# Side-chain changes in a nanobody against SMI1

The target was the cell wall assembly regulator SMI1 from Sphingomonas.

Target sequence: MDYRSRMMMANPPASEADIDALSAHVGAALPEDYKAFLRQASGGRVRDDKVSVPKSGDTVLNDLASATPGTEPNILEDYEMLRDMDRIPAASLPIGDDPAGNAFLLSLEPDSHGAIFFWDHEREAPDGGSRFADFSNVEKIAGSFSDFINALRA

Starting nanobody, numbered sequentially: QVQLQESGGGLVQPGGSLRLSCAASGRILDSDLVSWFRQAPGKEREFVAVADWDLGRTFYADSVQGRFTVSRDDAKNTVYLQMNSLKPEDTAVYYCAIVNRFRTVTGDYYWGQGTQVTVSS

A model of the two together, with the target as the first chain:
């Protein structure tokens, strides 16, 4: 898929070392379509940014997060902050957010590998969790990263 | 640290209009988002509207799309929410909030005190 054609502002490609660091940090393999995206653009802003979220309410996608150290928004920085209090599943990557403080999570769990979940900040439980099944504030919105990008509307 | 003060709330009949203001005491940066949220009694706080001035984009919750408009006056360091065609379900305390646009999930939000909007016949 040509991800750069969907971007209004595309960051430079991620290095293989930066892509490998994501996988190593969370202890799980990355989906091939998401790695293909990072090799084309390490985050940035999409052209069409409306996101359908049937149960939680439609929203918009801010910048997609970068794998490149020092670039904002940053996947590993957000992951570390959100894992500190078990606020997101351990086998997930925060790949973007919306203006209301919600997140889009890429699942690295075997049974939902590559799926994209909407994470609703306003519905957080104080206890958190470790797996997607532990969270009542998540909604699966795409089966893969490429499906998520292809579903964005103007 | 930026402080926000909302004003312009009040009582209005259905179909009426109000304009809310959110005055900032410090500089609003290009990296900041200024958003409107609302909370009705007994309900979860909900997103209402945001404008991304760097890219000239606006976004509205489905429930207010076409009725509400966000704007700003840079000289006055103020963000506005124009609310038209008001309905009883728009009754809520309205808040403005500011956050770094790149850290909306992990960043610190700075909230105003809120202004009450009541739509009642």
């Amino acid at each position: 898929m040509d991800y750069r054609s969907r971007m209004m502002m595309a960051n430079p490609p991620a290095s293989e070392a930066d892509i490998d660091a994501l996988s190593a940090h969370v202890g799980a393999a990355l989906p091939e379509d998401y790695k293909a995206f990072l090799r084309q653009a390490s985050g940035g802003r999409v052209r069409d940014d409306k996101v359908s979220v049937p149960k939680s309410g439609d929203t918009v996608l801010n910048d997609l997060a970068s794998a490149t150290p020092g670039t904002e928004p940053n996947i590993l920085e957000d992951y570390e902050m959100l894992r500190d209090m078990d606020r997101i599943p351990a086998a997930s990557l925060p790949i973007g957010d919306d203006p209301a403080g919600n997140a889009f999570l890429l699942s690295l769990e075997p049974d939902s590998h590559g799926a994209i979940f909407f994470w609703d900040h306003e519905r957080e439980a104080p206890d958190g969790g470790s797996r997607f099944a532990d969270f009542s504030n998540v909604e699966k919105i795409a089966g893969s990263f490429s499906d998520f990008i292809n579903a964005l509307r103007a | 640290q930026v402080q926000l003060q909302e004003s312009g709330g009040g009582l209005v009949q259905p179909g009426g209009s109000l304009r809310l203001s959110c005055a900032a005491s410090g500089r609003i940066l290009d990296s900041d988002l200024v958003s409107w949220f609302r909370q009705a009694p007994g309900k979860e706080r909900e997103f209402v509207a945001v404008a991304d001035w760097d890219l000239g984009r606006t976004f509205y919750a489905d429930s207010v799309q076409g009725r509400f408009t966000v704007s700003r006056d840079d000289a006055k360091n103020t963000v506005y929410l124009q609310m038209n065609s008001l309905k009883p379900e728009d009754t809520a305390v309205y808040y403005c909030a500011i956050v770094n646009r790149f850290r909306t999930v992990t960043g610190d939000y700075y909230w105003g005190q809120g202004t009450q909007v009541t739509v009642s016949s």

All structures and effects on binding were computed, not measured.

## The CDR3 and CDR2 contacts

The first candidate carried V105L in CDR3, where valine had rested against target L82, D97, G101 and W119. The modelled interface was plausibly more stable, and this candidate became the template for further changes. Leucine kept target D97 and G101 and exchanged the other two contacts for N102 and A103, while binder R101 gained a salt bridge to target D63. The longer side chain probably filled this site better.

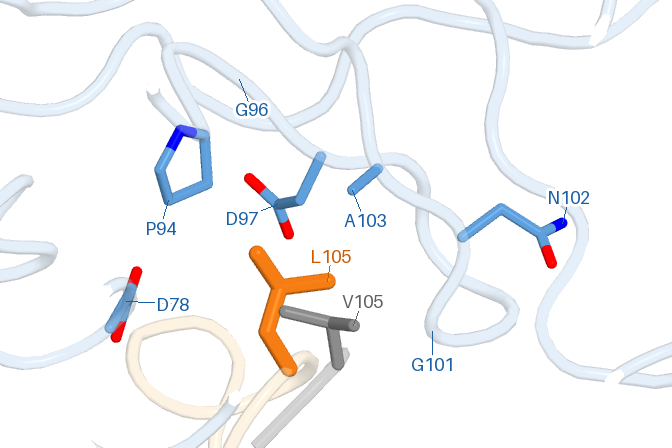
V105L near target D97, G101, N102 and A103, with the old side chain gray, the new one orange and target residues blue. Only one of the repeated predictions is pictured each time, with dashes for its possible hydrogen bonds; a bond that most other predictions lack is treated as absent in the text.

D52G and R57Y in CDR2 were combined with Y109A in CDR3. Binder D52 and R57 had formed salt bridges with target R45 and D49, respectively, and Y109 had hydrogen-bonded to the backbone of target G101. Against the template, predicted binding was far inferior. No reliable complex emerged, perhaps because three polar anchors were removed together.

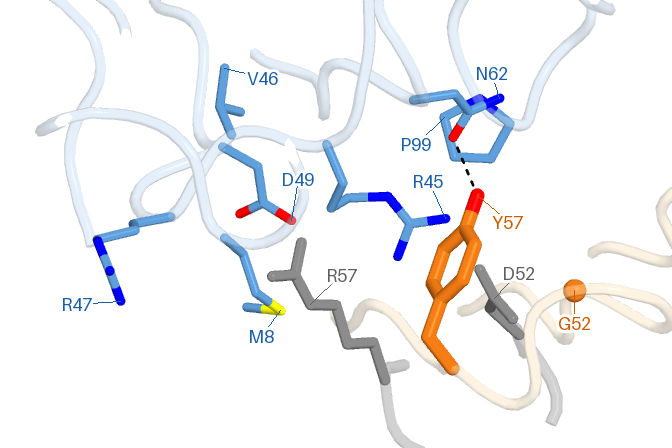
R57Y and D52G near target R45, R47 and D49.

F102H replaced a CDR3 ring that lay against target E72. The nanobody was predicted to bind neither more tightly nor more weakly, and the template stood. Histidine touched target E72 and P73 and hydrogen-bonded to D63, but binder R101 lost its salt bridge to that aspartate, possibly cancelling the gain.

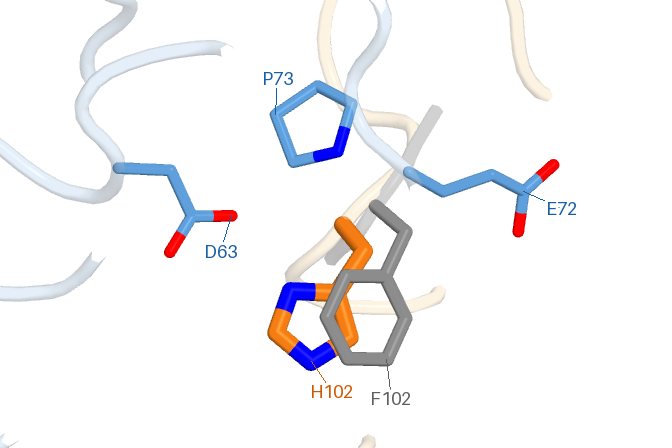
F102H beside target D63, E72 and P73.

L55F enlarged a CDR2 residue that touched target R45. For predicted binding, the change was neutral and was not kept. Phenylalanine also reached target M8 and M9, but this extra contact seemed to add little.

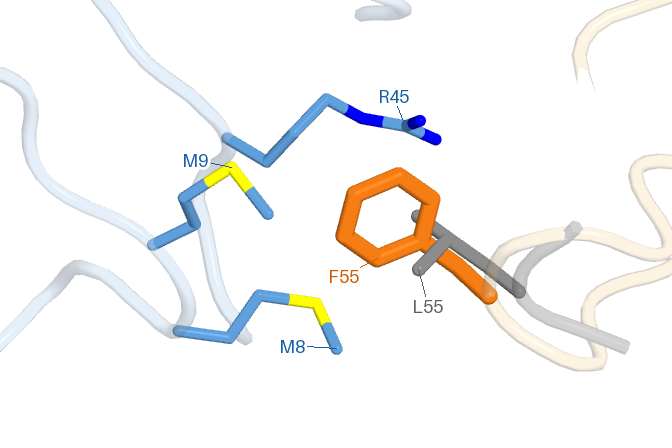
L55F beside target M8, M9 and R45.

T104Q altered the CDR3 threonine that hydrogen-bonded to target D97. The computed interface was much less stable. Glutamine bonded instead to the backbone of target D98 and touched P99, while binder L33, R57 and R101 each lost an interaction. Its extra length may have pushed the neighbouring loops out of register.

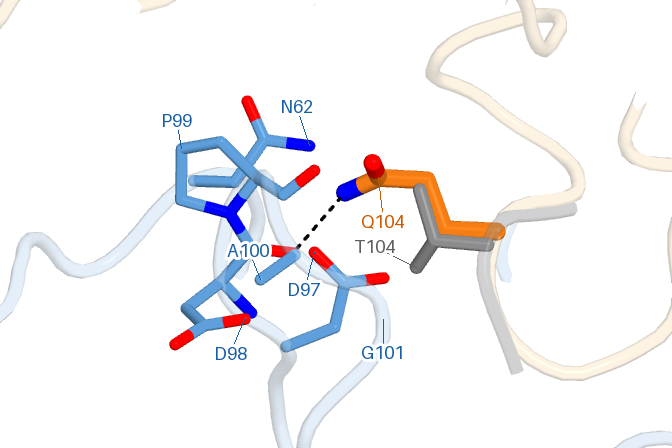
T104Q near target D97, D98 and P99.

L55D, R57Y and L105E were made together. Binder L55 had touched target R45, R57 had paired with target D49, and L105 had lain against target D97 and G101–A103. Predicted binding was far inferior to the template's, with no dependable placement of the nanobody. Glutamate beside target D97 could have been repelled, although its effect was not isolated.

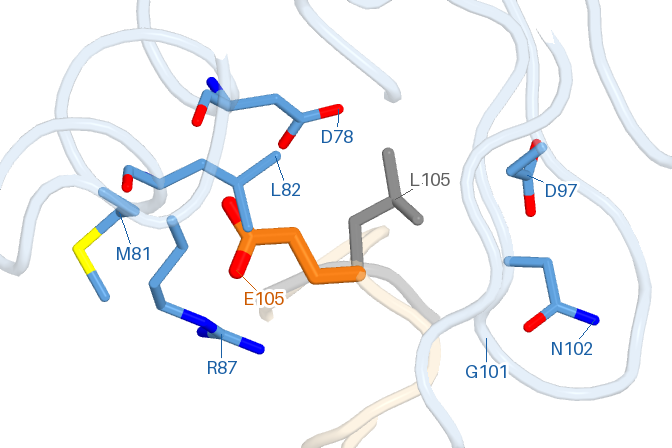
L105E, overlaid on the template's pose, near target D78, L82 and D97.

L55G removed the CDR2 side chain that rested on target R45. Binding was expected to be neither tighter nor weaker, and leucine was retained. Glycine made no persistent contact, while binder R57 found new hydrogen bonds to target N62 and the L61 backbone. The side chain at 55 appeared dispensable, perhaps because its neighbour compensated.

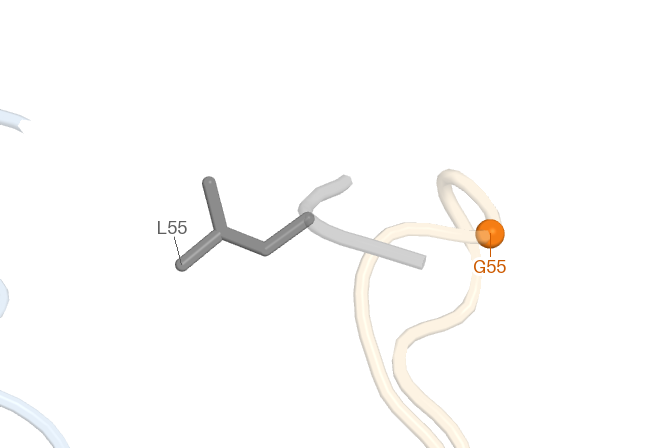
L55G, with the template overlaid on the candidate's pose.

## The charged contacts of both loops

R57Y was then made alone. Besides pairing with target D49, the arginine had touched target M8 and hydrogen-bonded to the V46 and R47 backbones, despite lying near the positive target R45. The change was strongly detrimental to predicted binding. Tyrosine lay against target V60 and P99 instead, suggesting that nonpolar packing could not replace the salt bridge and backbone bonds.

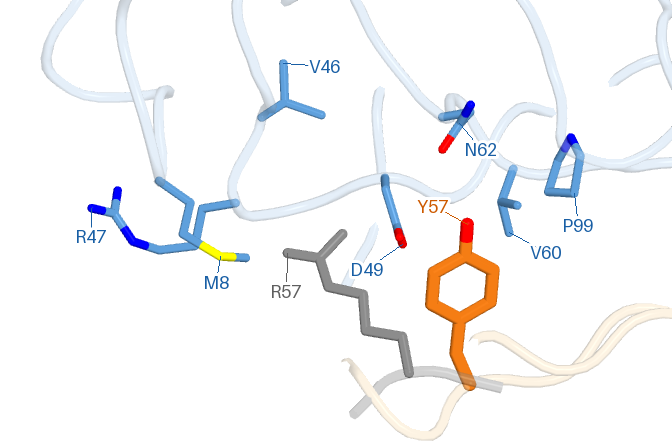
R57Y among target V46, R47, D49, V60 and P99.

Another candidate combined D52S, R103Y and L105F. Binder D52 and the CDR3 residue R103 had formed salt bridges with target R45 and E72, respectively, and L105 had occupied the site beside target D97. The modelled interface was much less stable. Serine had no lasting partner, tyrosine met target E72 without a complementary charge, and phenylalanine reached target D78 and L82 but left G101. Lost charge pairs and added bulk could both have contributed.

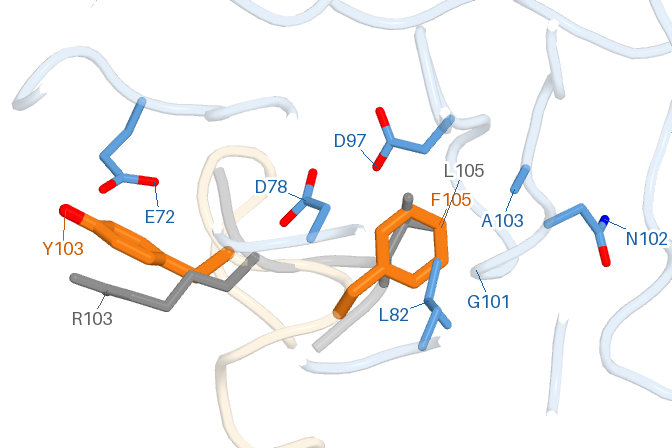
L105F and R103Y near target E72, D78, L82 and D97.

D52R, R57Q and R101T altered the binder's salt-bridge partners for target R45, D49 and D63, respectively. Compared with the template, computed binding was far inferior, and the orientation of the nanobody was uncertain. Removing these pairs while placing a positive charge opposite target R45 probably spoiled the electrostatic match.

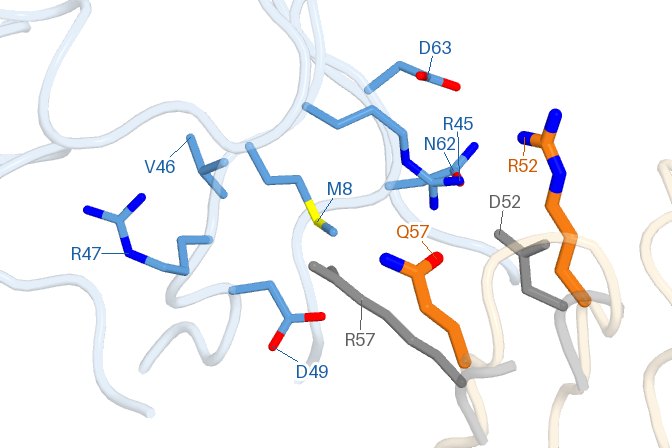
R57Q and D52R, overlaid on the template's pose, near target R45 and D49.

R57L and R103Y replaced the arginines paired with target D49 and E72. With both introduced, the nanobody became a weaker binder in the prediction. Leucine only grazed target D49, and tyrosine rested on target E72, consistent with a cost for leaving these carboxylates without positive partners.

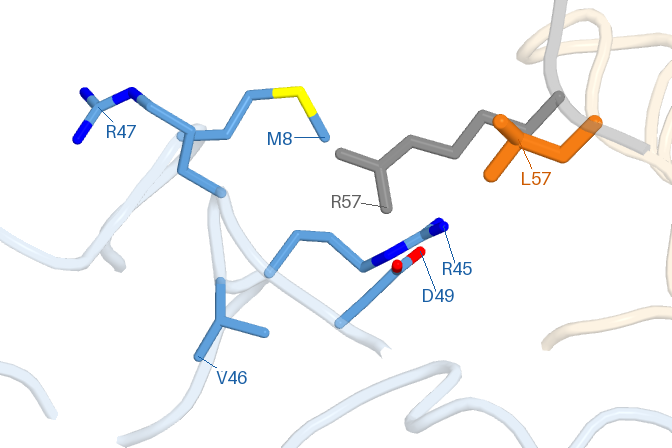
R57L near target M8, R47 and D49.

R101S shortened a CDR3 residue that had paired with target D63, made a backbone hydrogen bond to target N62 and lain against target R45. For predicted binding, this was highly detrimental, and no well-defined complex was obtained. The arginine's salt bridge and packing apparently outweighed any repulsion from target R45. The template still carried only V105L.

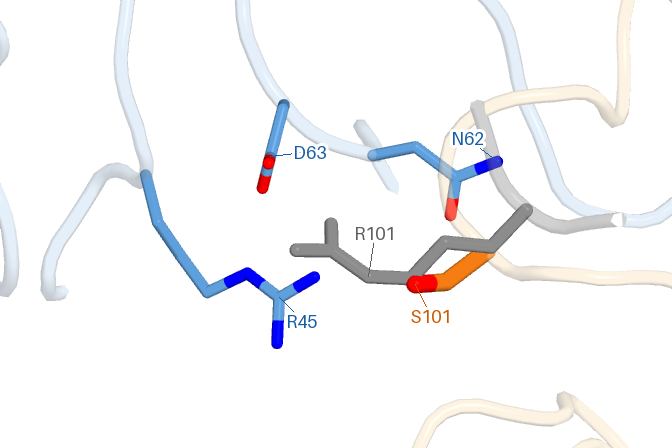
R101S beside target R45, N62 and D63.

## The target's P99 loop, acidic helix and surroundings

V50W enlarged a CDR2 residue that sat on target P99. The modelled interface was plausibly as stable as before, and valine stayed. Tryptophan added contacts with target T59 and V60, but binder F47 withdrew from target A100 and binder T106 from target D78. The large ring seemed to redistribute packing without improving it.

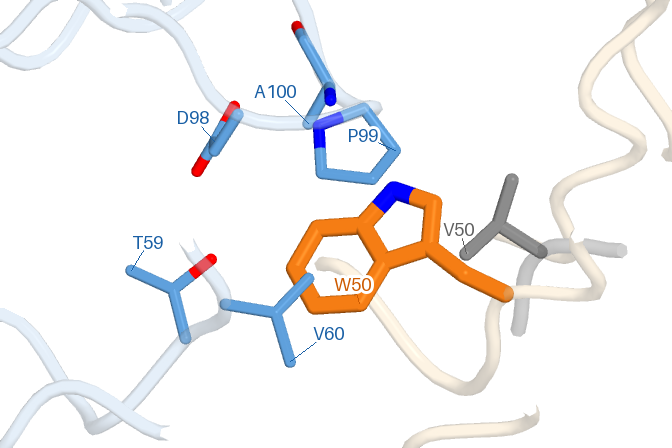
V50W near target T59, V60 and P99.

R57K was paired with T106R in CDR3. Binder R57 had engaged target D49, M8 and the V46–R47 backbone, while T106 had touched D78 and M81 on a target helix. Predicted binding was superior to the template's, and both changes were carried forward. Lysine preserved the salt bridge to target D49, and R106 formed new ones with target E77 and D78 while still touching M81. Matching the acidic helix was a likely source of the gain, although neither change was tested alone.

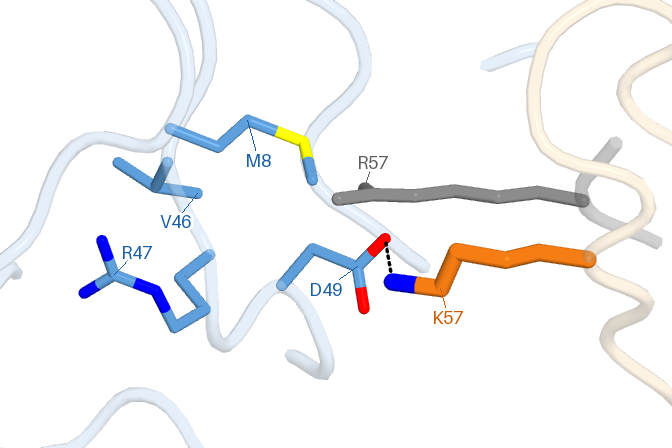
R57K near target M8, V46, R47 and D49.

F102R and L105H followed in CDR3. Binder F102 had covered target D63, E72 and P73, and L105 had contacted target D78, D97, G101 and A103. The nanobody was predicted to become a much weaker binder and could not be placed reliably. Exchanging two hydrophobic residues for polar ones may have disrupted the loop's packing, but their separate effects were unknown.

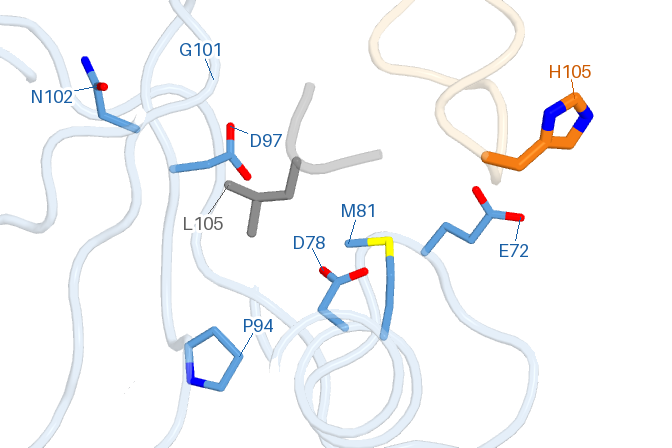
L105H, overlaid on the template's pose, near target D78, D97 and G101.

L55F, F102H and Y109F were introduced together. Binder L55 had touched target M8 and R45, F102 had lain on target D63, E72 and P73, and Y109 had hydrogen-bonded to the backbones of target P99 and G101. The combination was beneficial for predicted binding and became the template. F55 added target M9, H102 hydrogen-bonded to target D63, and F109 settled against target A100 and G101. Binder R101 and R106 lost their salt bridges to target D63 and E77, however, so the contacts did not fully explain the gain. L55F and F102H had each been neutral on an earlier template, leaving Y109F, a joint effect or the new background as possible causes.

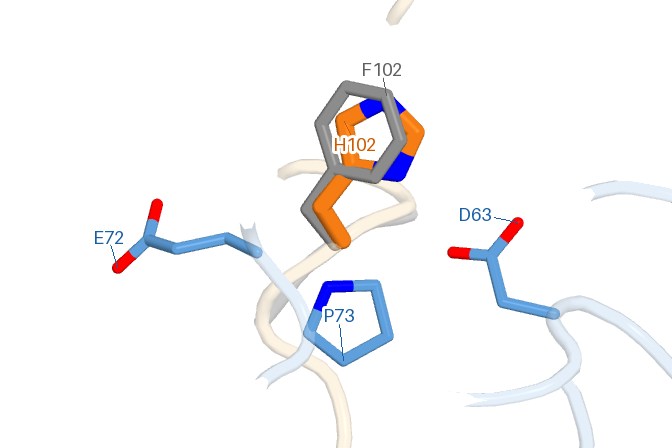
F102H near target D63, E72 and P73.

L105F was made alone, where leucine had fitted among target D78, D97 and G101–A103. The predicted interface was far less stable, with no trustworthy binding orientation, and the change was discarded. A site that favored leucine over valine was probably too confined for a rigid aromatic ring.

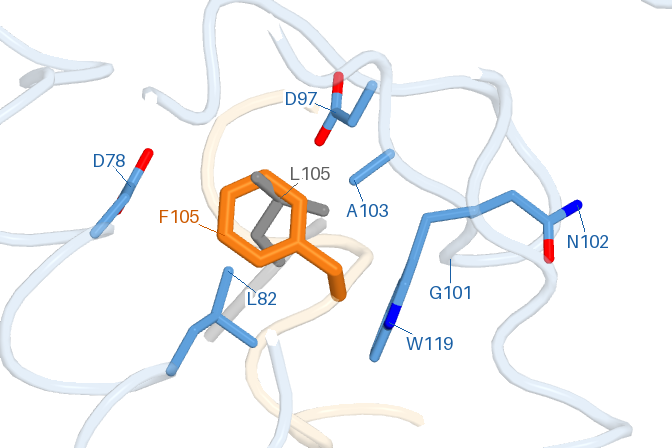
L105F among target D78, L82, D97, A103 and W119.

## The interface as a whole

The best design carried L55F, R57K, F102H, V105L, T106R and Y109F. Its complex was modelled with confidence, and its predicted binding was far better than that of the starting nanobody.

Final sequence: QVQLQESGGGLVQPGGSLRLSCAASGRILDSDLVSWFRQAPGKEREFVAVADWDFGKTFYADSVQGRFTVSRDDAKNTVYLQMNSLKPEDTAVYYCAIVNRHRTLRGDFYWGQGTQVTVSS

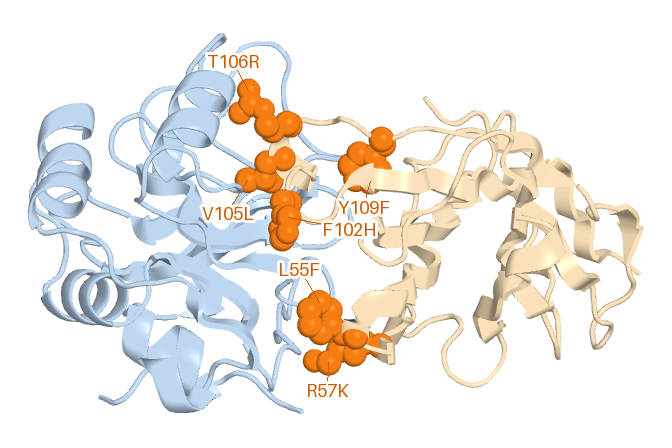
The final complex, with the target pale blue, the binder pale orange and the changed side chains as orange spheres.

The predictions favored positive binder residues facing the target's acidic surface: lysine or arginine at 57 for target D49, arginine at 101 near target N62 and D63, and probably arginines at 103 and 106 for target E72 and D78. Binder D52 supplied the opposite pairing with target R45, although positions 52, 103 and 106 were never changed alone. Beside target D97, fit appeared decisive, with a short hydrogen-bonding threonine preferred at 104 and an aliphatic leucine at 105.

Binder positions 50 and 55 tolerated different sizes, 102 accepted phenylalanine or histidine, and 109 accepted tyrosine or phenylalanine. The predictions argued against removing the positive charge at 57 or 101, lengthening 104 to glutamine, and placing an aromatic ring or, less certainly, a polar side chain at 105.